A tryptophan lies at the surface of bacterial thioredoxin, just ahead of the cysteine pair that the protein uses to reduce disulfides. Together with nearby loops and short stretches of helix, it forms the site addressed here by a nanobody. All structures and effects on binding are computational calls, based on how a predicted model of each interface is judged, and none is measured.

The target sequence is: MSVHETSDATFEQDTATGVALIDFWATWCGPCRMQSPVVEALDQEMGEQVGFHKLDVDANPNVAEQFQIMSIPTLMITKDGQVVDQLIGYHSKEQVAQLLKQYL

The starting nanobody is: QVQLVESGGGLVQAGDSLRLSCAASGRTDSVEAMGWFRQAPGKERERVASILVYDGSTDYADSVKGRFTISRDNAKRTLYLQMNTLKPEDTAVYYCAARDSSLRPYWGQGTQVTVSS

Co-folded model of the target and the binder:
């Protein structure tokens, strides 16, 4: 199952409950292209425990501004709608999985 | 900071070719992607072509595939857009853009391309 898109319009609903990870990315971003397969793999392994989403920052400027995202790629972790962590820059599958488990 | 200056725009006839150039200066060593965008009057700015620094891979909007070619020089300070078989629909202000890890890209001031029938 693919990582689902979220947007300025749907973000609050998409992250309202449970643990979510949001991949802030852009199409013409080299490190984002490296991060995307990691997030897809995590969705395959942990998608029943964590809601995996991606948000295109070029098309959806408001959420990134709201949460003071200053660089891409950035992975943001929420629990029940509240930000609990952010990972700035590229992170490996193992690094992200280990961190997510702390919030489950 | 990255500064971008476009050149090469102008008025041409349908079917003609133009080559746009973009000179990059400043802290260009952190740039990870560059691209050409365009905006026609009354329309949203759209990506025309992009190139990634790390592997040179390119991507094109469907409307320009086979007609436009993006490239960079070996020093990676000049970005080019070769535009062949121009159509009136290609009329727009063309912008050079560069992206490092920051949220927002760096933009040039734009160069007008006008294609008359």
């Amino acid at each position: 199952m693919s990582v689902h898109e979220t947007s300025d319009a749907t973000f609050e609903q998409d992250t309202a409950t449970g643990v979510a990870l949001i991949d802030f990315w852009a199409t013409w971003c080299g490190p984002c292209r490296m991060q995307s397969p990691v997030v897809e793999a995590l969705d395959q392994e942990m998608g029943e425990q964590v809601g995996f989403h991606k948000l295109d920052v070029d098309a959806n400027p408001n959420v990134a501004e709201q949460f003071q995202i200053m660089s891409i790629p950035t992975l943001m972790i929420t629990k029940d709608g509240q930000v609990v962590d952010q990972l700035i820059g590229y992170h490996s599958k193992e690094q992200v999985a280990q961190l997510l488990k702390q919030y489950l | 900071q990255v500064q971008l200056v476009e050149s090469g725009g102008g008025l041409v006839q349908a079917g003609d070719s133009l080559r746009l150039s973009c000179a990059a200066s400043g802290r260009t060593d952190s740039v990870e992607a560059m691209g050409w965008f365009r905006q026609a009057p009354g329309k949203e700015r759209e990506r025309v072509a992009s190139i990634l620094v790390y592997d040179g891979s390119t991507d094109y909007a469907d409307s320009v595939k086979g007609r436009f070619t993006i490239s960079r020089d070996n020093a990676k300070r000049t970005l080019y857009l070769q535009m062949n078989t121009l159509k009136p629909e290609d009329t727009a202000v063309y912008y050079c853009a560069a992206r490092d890890s920051s949220l927002r890209p760096y933009w040039g001031q734009g160069t007008q391309v006008t294609v008359s029938s």

Residues are numbered sequentially along each chain, not by an antibody scheme. In the starting complex, target W28 is surrounded by the nanobody's A33, F37, L52, A97, R99 and P105. Binder R99 also forms a salt bridge with target D58, while S101 and L103 in CDR3 make backbone hydrogen bonds to target I72 and M70. Each design mutates the template, meaning the best design so far, and is compared with it.

G35K/A97V ranks far lower than the starting template, and no reliable pose emerges. Binder G35, in CDR1, only grazes target W28, while A97, in CDR3, rests against it. Both mutations add bulk beside the ring, so crowding is plausible, though their effects cannot be separated.

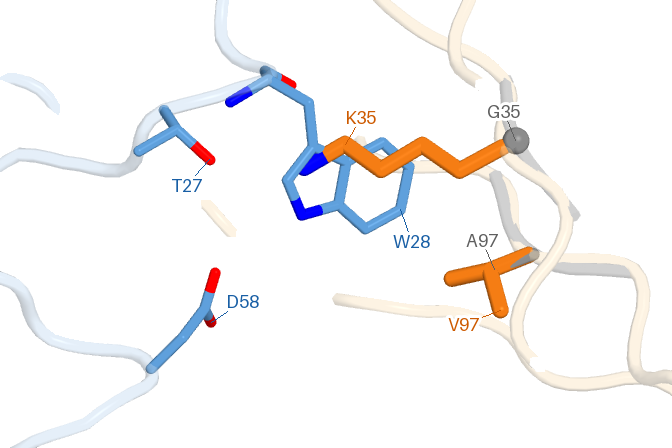
G35K/A97V laid onto the template's pose near target T27, W28 and D58, with old side chains in gray, new ones in orange and target residues in blue. Here and below, any dashes link polar atoms that lie close in one sampled model; the discussion ignores those that don't recur across predictions.

A97I/L103N is predicted to bind much worse, again without a dependable pose. Isoleucine enlarges the side chain facing target W28. Asparagine puts a polar amide in place of the leucine that lies against target V57, A64 and I69. Either change could be responsible.

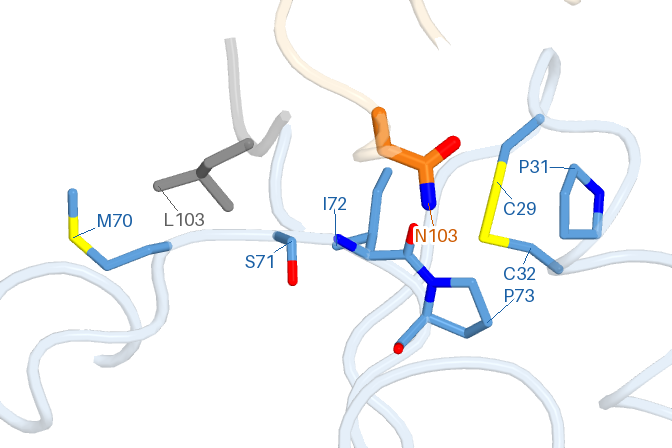
L103N from A97I/L103N, laid onto the template's pose, with target P31, M70, S71 and I72.

With P105V alone, the predicted effect is strongly negative. The CDR3 proline packs against target W28, whereas the valine design cannot be placed with confidence. Valine is similar in size and also nonpolar, which suggests that proline's ring shape or its restraint on the backbone matters.

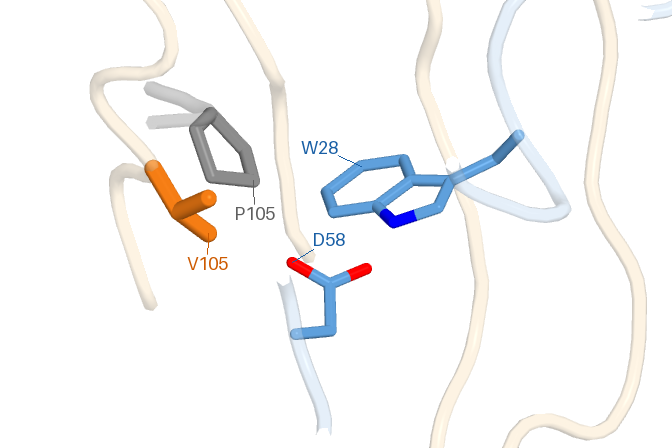
P105V beside target W28 and D58.

G35D ranks far lower too, and its pose is uncertain. Glycine makes little contact with target W28, but having no side chain, it may leave room for the ring. Like the earlier lysine, aspartate would bring both bulk and charge into a largely nonpolar space.

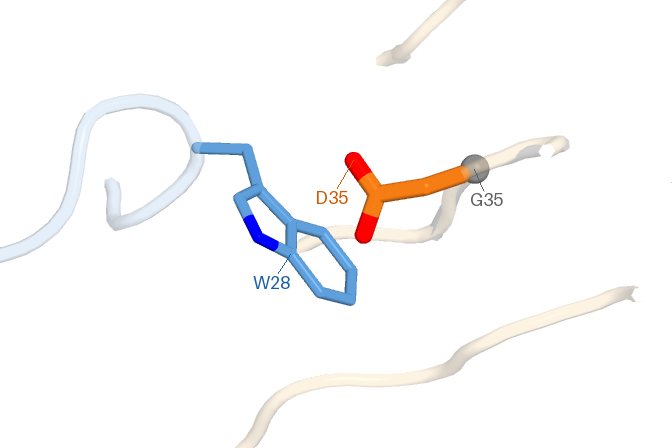
G35D laid onto the template's pose next to target W28.

L52P/S102G is expected to reduce affinity. Binder L52, in CDR2, reaches target W28, G30 and R33, but proline keeps only R33. Position 102 in CDR3 skims target M70, S71 and I72 as either serine or glycine, and binder R99 gains a contact with target C29. The lost CDR2 packing is the likelier cause, although the design does not isolate it.

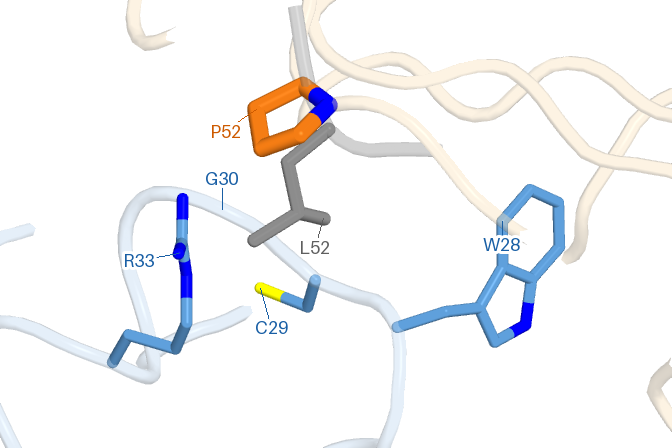
L52P with target W28, C29, G30 and R33.

For L103M, the modelled interface deteriorates. Methionine keeps the packing on target V57, A64 and I69 and the backbone hydrogen bond to M70, so the contacts do not explain the decline. A flexible, unbranched chain may simply fit this patch less snugly than leucine.

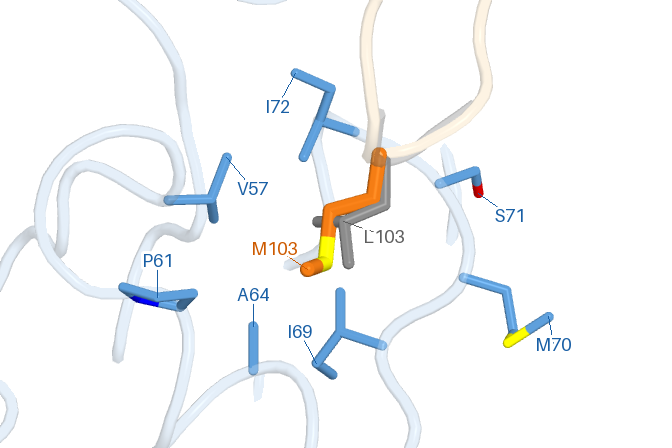
L103M among target V57, A64, I69 and M70.

S50T/A98V ranks higher and becomes the template. In CDR2, serine barely reaches target W28, whereas threonine, with its extra methyl group, packs against it. Position 98 in CDR3 stays at the fringe of the same ring, and binder R104 gains a salt bridge with target E65. Closer packing at 50 is an attractive explanation, but valine could also help by shaping CDR3, and both mutations are carried forward.

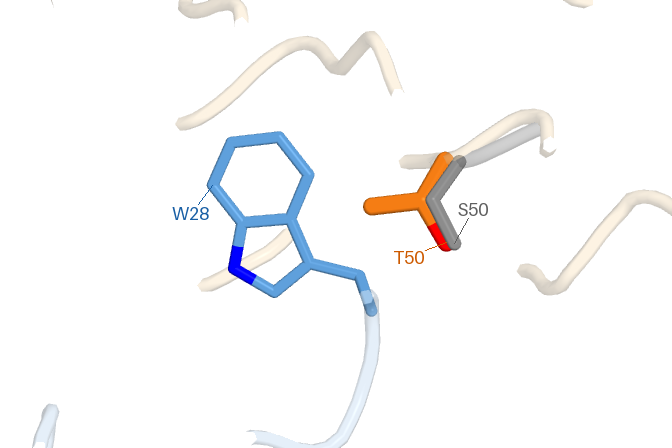
S50T beside target W28.

L52Y is predicted to bind much worse than this new template. Here leucine contacts target W28 and R33, and tyrosine adds G30, but the salt bridge from binder R104 to target E65 disappears. The larger ring may shift the nanobody enough to disturb CDR3. An added contact need not mean a better fit.

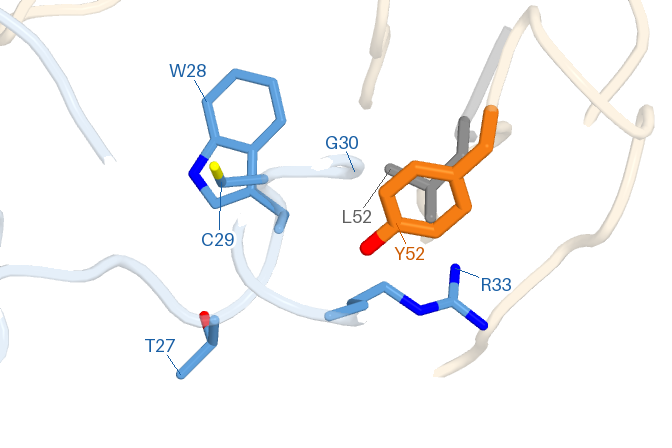
L52Y with target W28, G30 and R33.

L52I ranks about level with the template, so leucine stays. Isoleucine touches target W28, G30 and R33, just as tyrosine does, but without the loss of the salt bridge. Taken with the proline design, this suggests that the position suits a medium-sized aliphatic side chain, with some freedom in its branching.

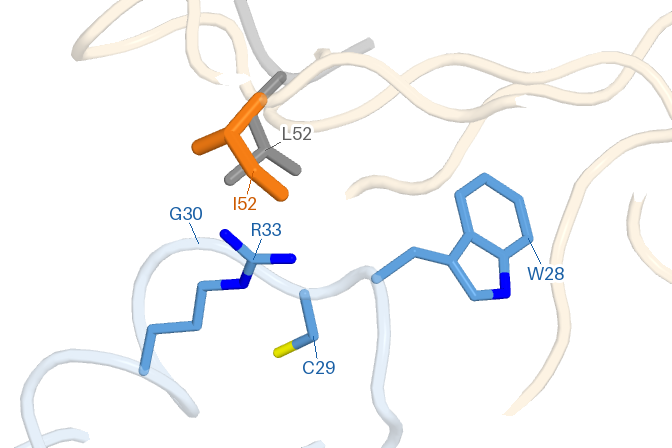
L52I with target W28, G30 and R33.

The predicted effect of L103Q is strongly negative, and the model settles on no trustworthy pose. In the template, leucine lies against target V57, A64, I69 and M70. This single mutation supports what the asparagine design could only suggest, that a polar amide is a poor partner for this hydrophobic patch.

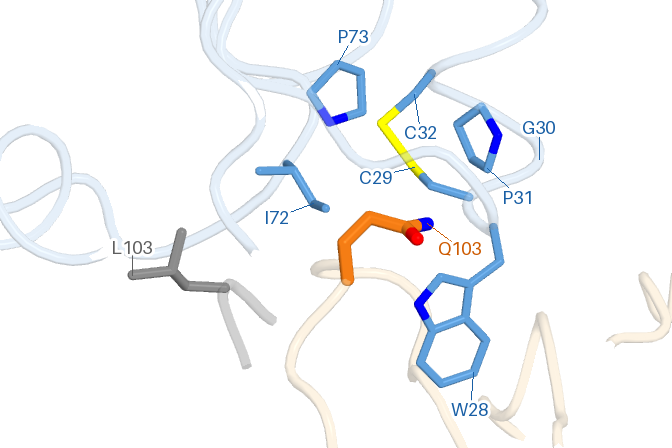
L103Q laid onto the template's pose, with target W28, P31, I72 and P73.

L52S/R99K ranks far lower and also lacks a credible pose. Serine removes most of the side chain that meets target W28 and R33. Lysine keeps the positive charge at 99, but lacks the flat guanidinium group of the arginine, which packs on target W28 and I72 and pairs with D58. The loss cannot be assigned to either mutation alone.

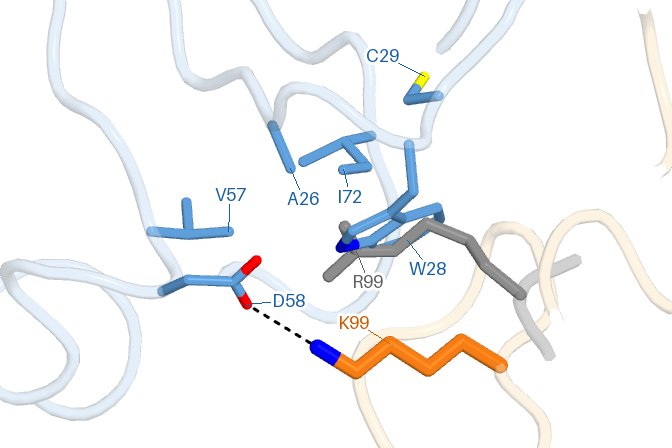
R99K with target W28, V57, D58 and I72.

S101G is expected to enhance affinity and joins the template. The hydrogen bond to target I72 runs between backbones, so it survives removal of the side chain. Elsewhere, binder E32 leaves target P31 and now lies against C29, with a hydrogen bond to the G30 backbone. The contacts give no clear reason for the gain, but glycine may let CDR3 adopt its bound shape with less strain.

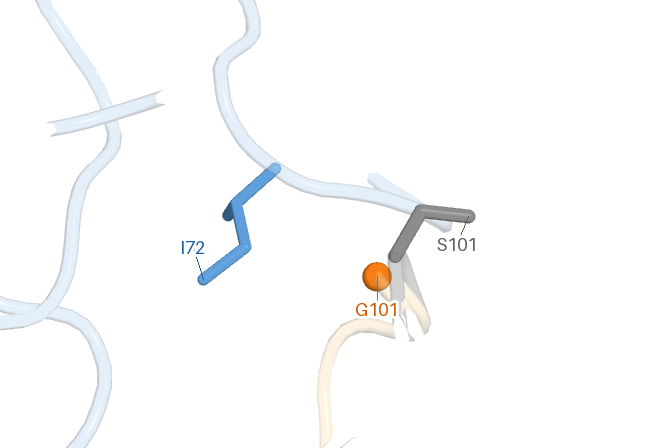
S101G next to target I72.

E32A/L103F is predicted to bind far worse, with no well-defined pose. Alanine in CDR1 cannot make the glutamate's hydrogen bond to target G30, and phenylalanine brings a large, rigid ring to the patch that leucine occupies. One or both may be at fault.

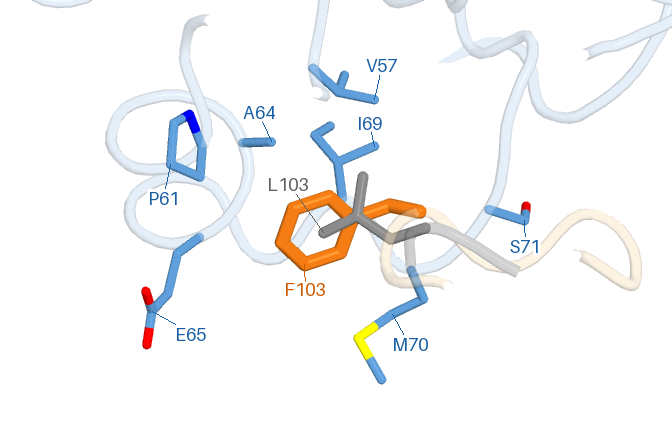
L103F with target V57, P61, A64, I69 and M70.

With A33V, the modelled interface deteriorates sharply. Valine still packs on target W28, as alanine does, but binder L52 loses its contact with that ring, and binder E32 loses both its packing on target C29 and its hydrogen bond to G30. The added methyl groups appear to push neighboring parts of CDR1 and CDR2 off the target.

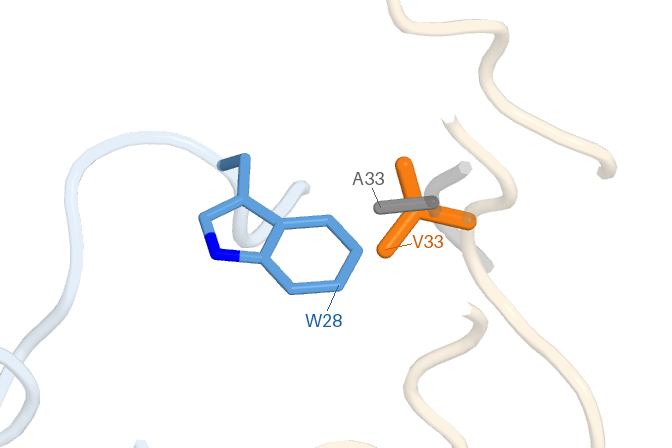
A33V against target W28.

L103P ranks far lower. Proline still touches target V57, I69 and M70 and adds S71, but it loses A64 and the backbone hydrogen bond to M70, consistent with its lack of an amide hydrogen. The disturbance spreads, as binder R104 loses a hydrogen bond to the target V57 backbone and binder E32 lets go of target C29 and G30.

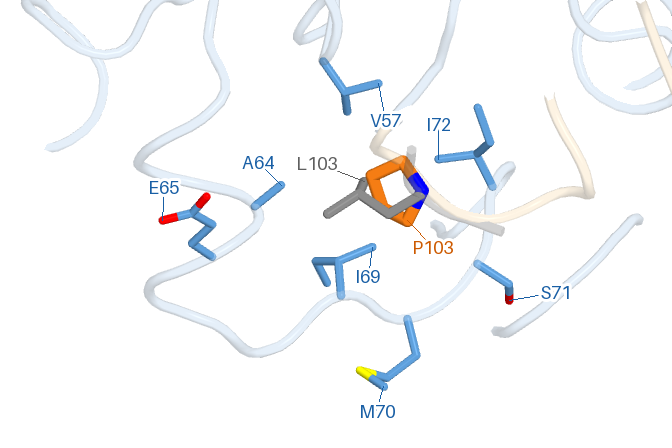
L103P with target V57, A64, I69, M70 and S71.

For E32D the predicted effect is positive, and the mutation is carried forward. Aspartate keeps the hydrogen bond to the target G30 backbone and packs on P31 instead of C29, which binder R99 now contacts. The start of a helix, where G30 sits, exposes backbone NH groups that suit a carboxylate. The shorter side chain may reach this spot with less flexibility to give up.

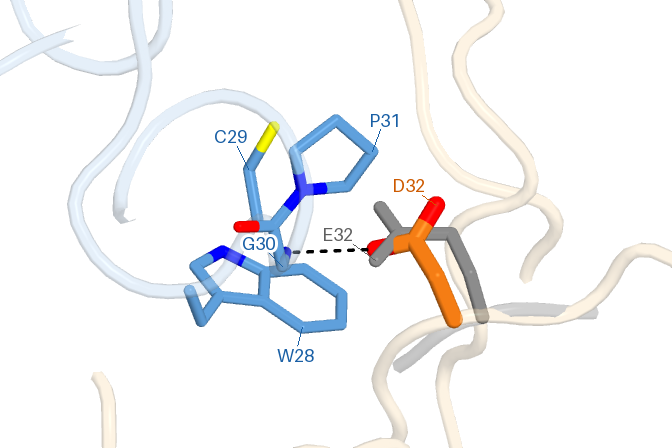
E32D with target C29, G30 and P31.

T50D/L103F is expected to reduce affinity greatly. Aspartate still contacts target W28, but sets a charge against the ring. Phenylalanine keeps the backbone bond to target M70, yet trades I69 for P61 and E65. Binder R104 loses its contacts with target V57 and P61, and binder R99 loses C29. The phenyl ring may displace the neighboring arginine, but neither design containing it tests it alone.

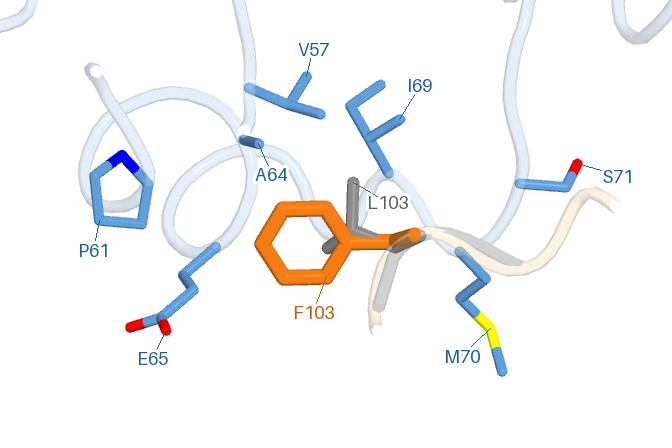
L103F with target V57, P61, A64, E65 and M70.

D32S is predicted to bind worse. Aspartate engages target G30 and P31, whereas serine makes no lasting contact with the target. Binder Y54 also slips from target G30, and binder R99 from C29. A small neutral hydroxyl is apparently no substitute for the carboxylate here.

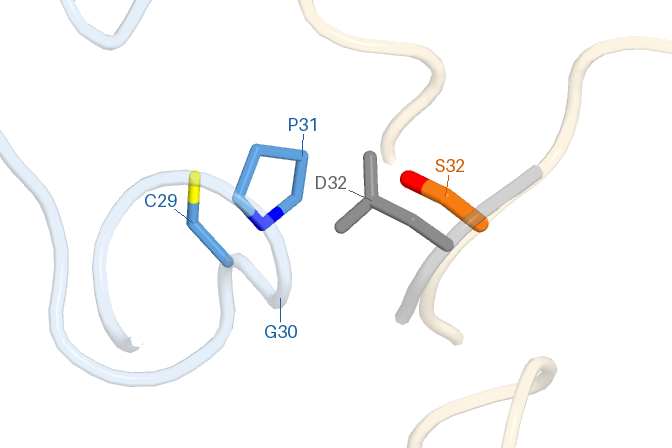
D32S near target C29, G30 and P31.

The best design overall is E32D/S50T/A98V/S101G, which ranks far higher than the starting nanobody and has a confidently predicted interface.

Its sequence is: QVQLVESGGGLVQAGDSLRLSCAASGRTDSVDAMGWFRQAPGKERERVATILVYDGSTDYADSVKGRFTISRDNAKRTLYLQMNTLKPEDTAVYYCAVRDGSLRPYWGQGTQVTVSS

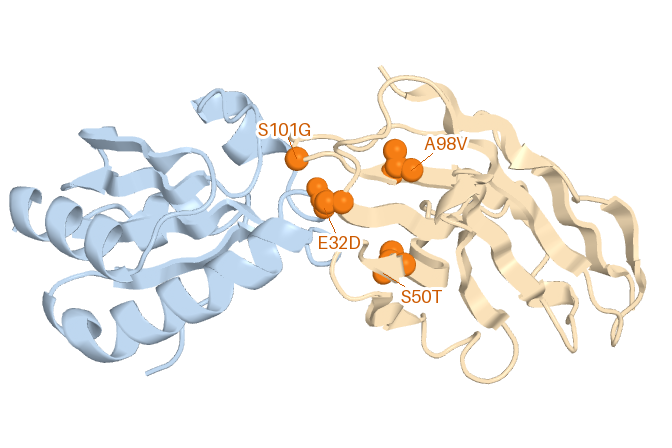
The final complex, with the target in pale blue, the nanobody in pale orange and the side chains that differ from the start as orange spheres.

The predictions favor, above all, a close-fitting pocket around target W28. The binder supplies it with small residues at A33, G35 and A97, the rings of F37 and P105, threonine at 50 (tested only together with V98), and leucine or isoleucine at 52. Valine at 33 or 105, aspartate at 35 and tyrosine at 52 are each strongly disfavored. Binder R99 completes the pocket and pairs with target D58, although its importance is never tested alone.

Beside the pocket, the patch formed by target V57, A64, I69 and M70 favors leucine at binder position 103. Methionine ranks lower, glutamine and proline far lower, and phenylalanine appears only in much lower-ranked pairs. CDR3 holds target M70 and I72 through its backbone, with glycine preferred to serine at 101, while binder R104 reaches target E65. At target G30, the models prefer a short acidic side chain at binder position 32. The changes to avoid are those that crowd the tryptophan, bring polarity into the leucine's patch or break the backbone pairing.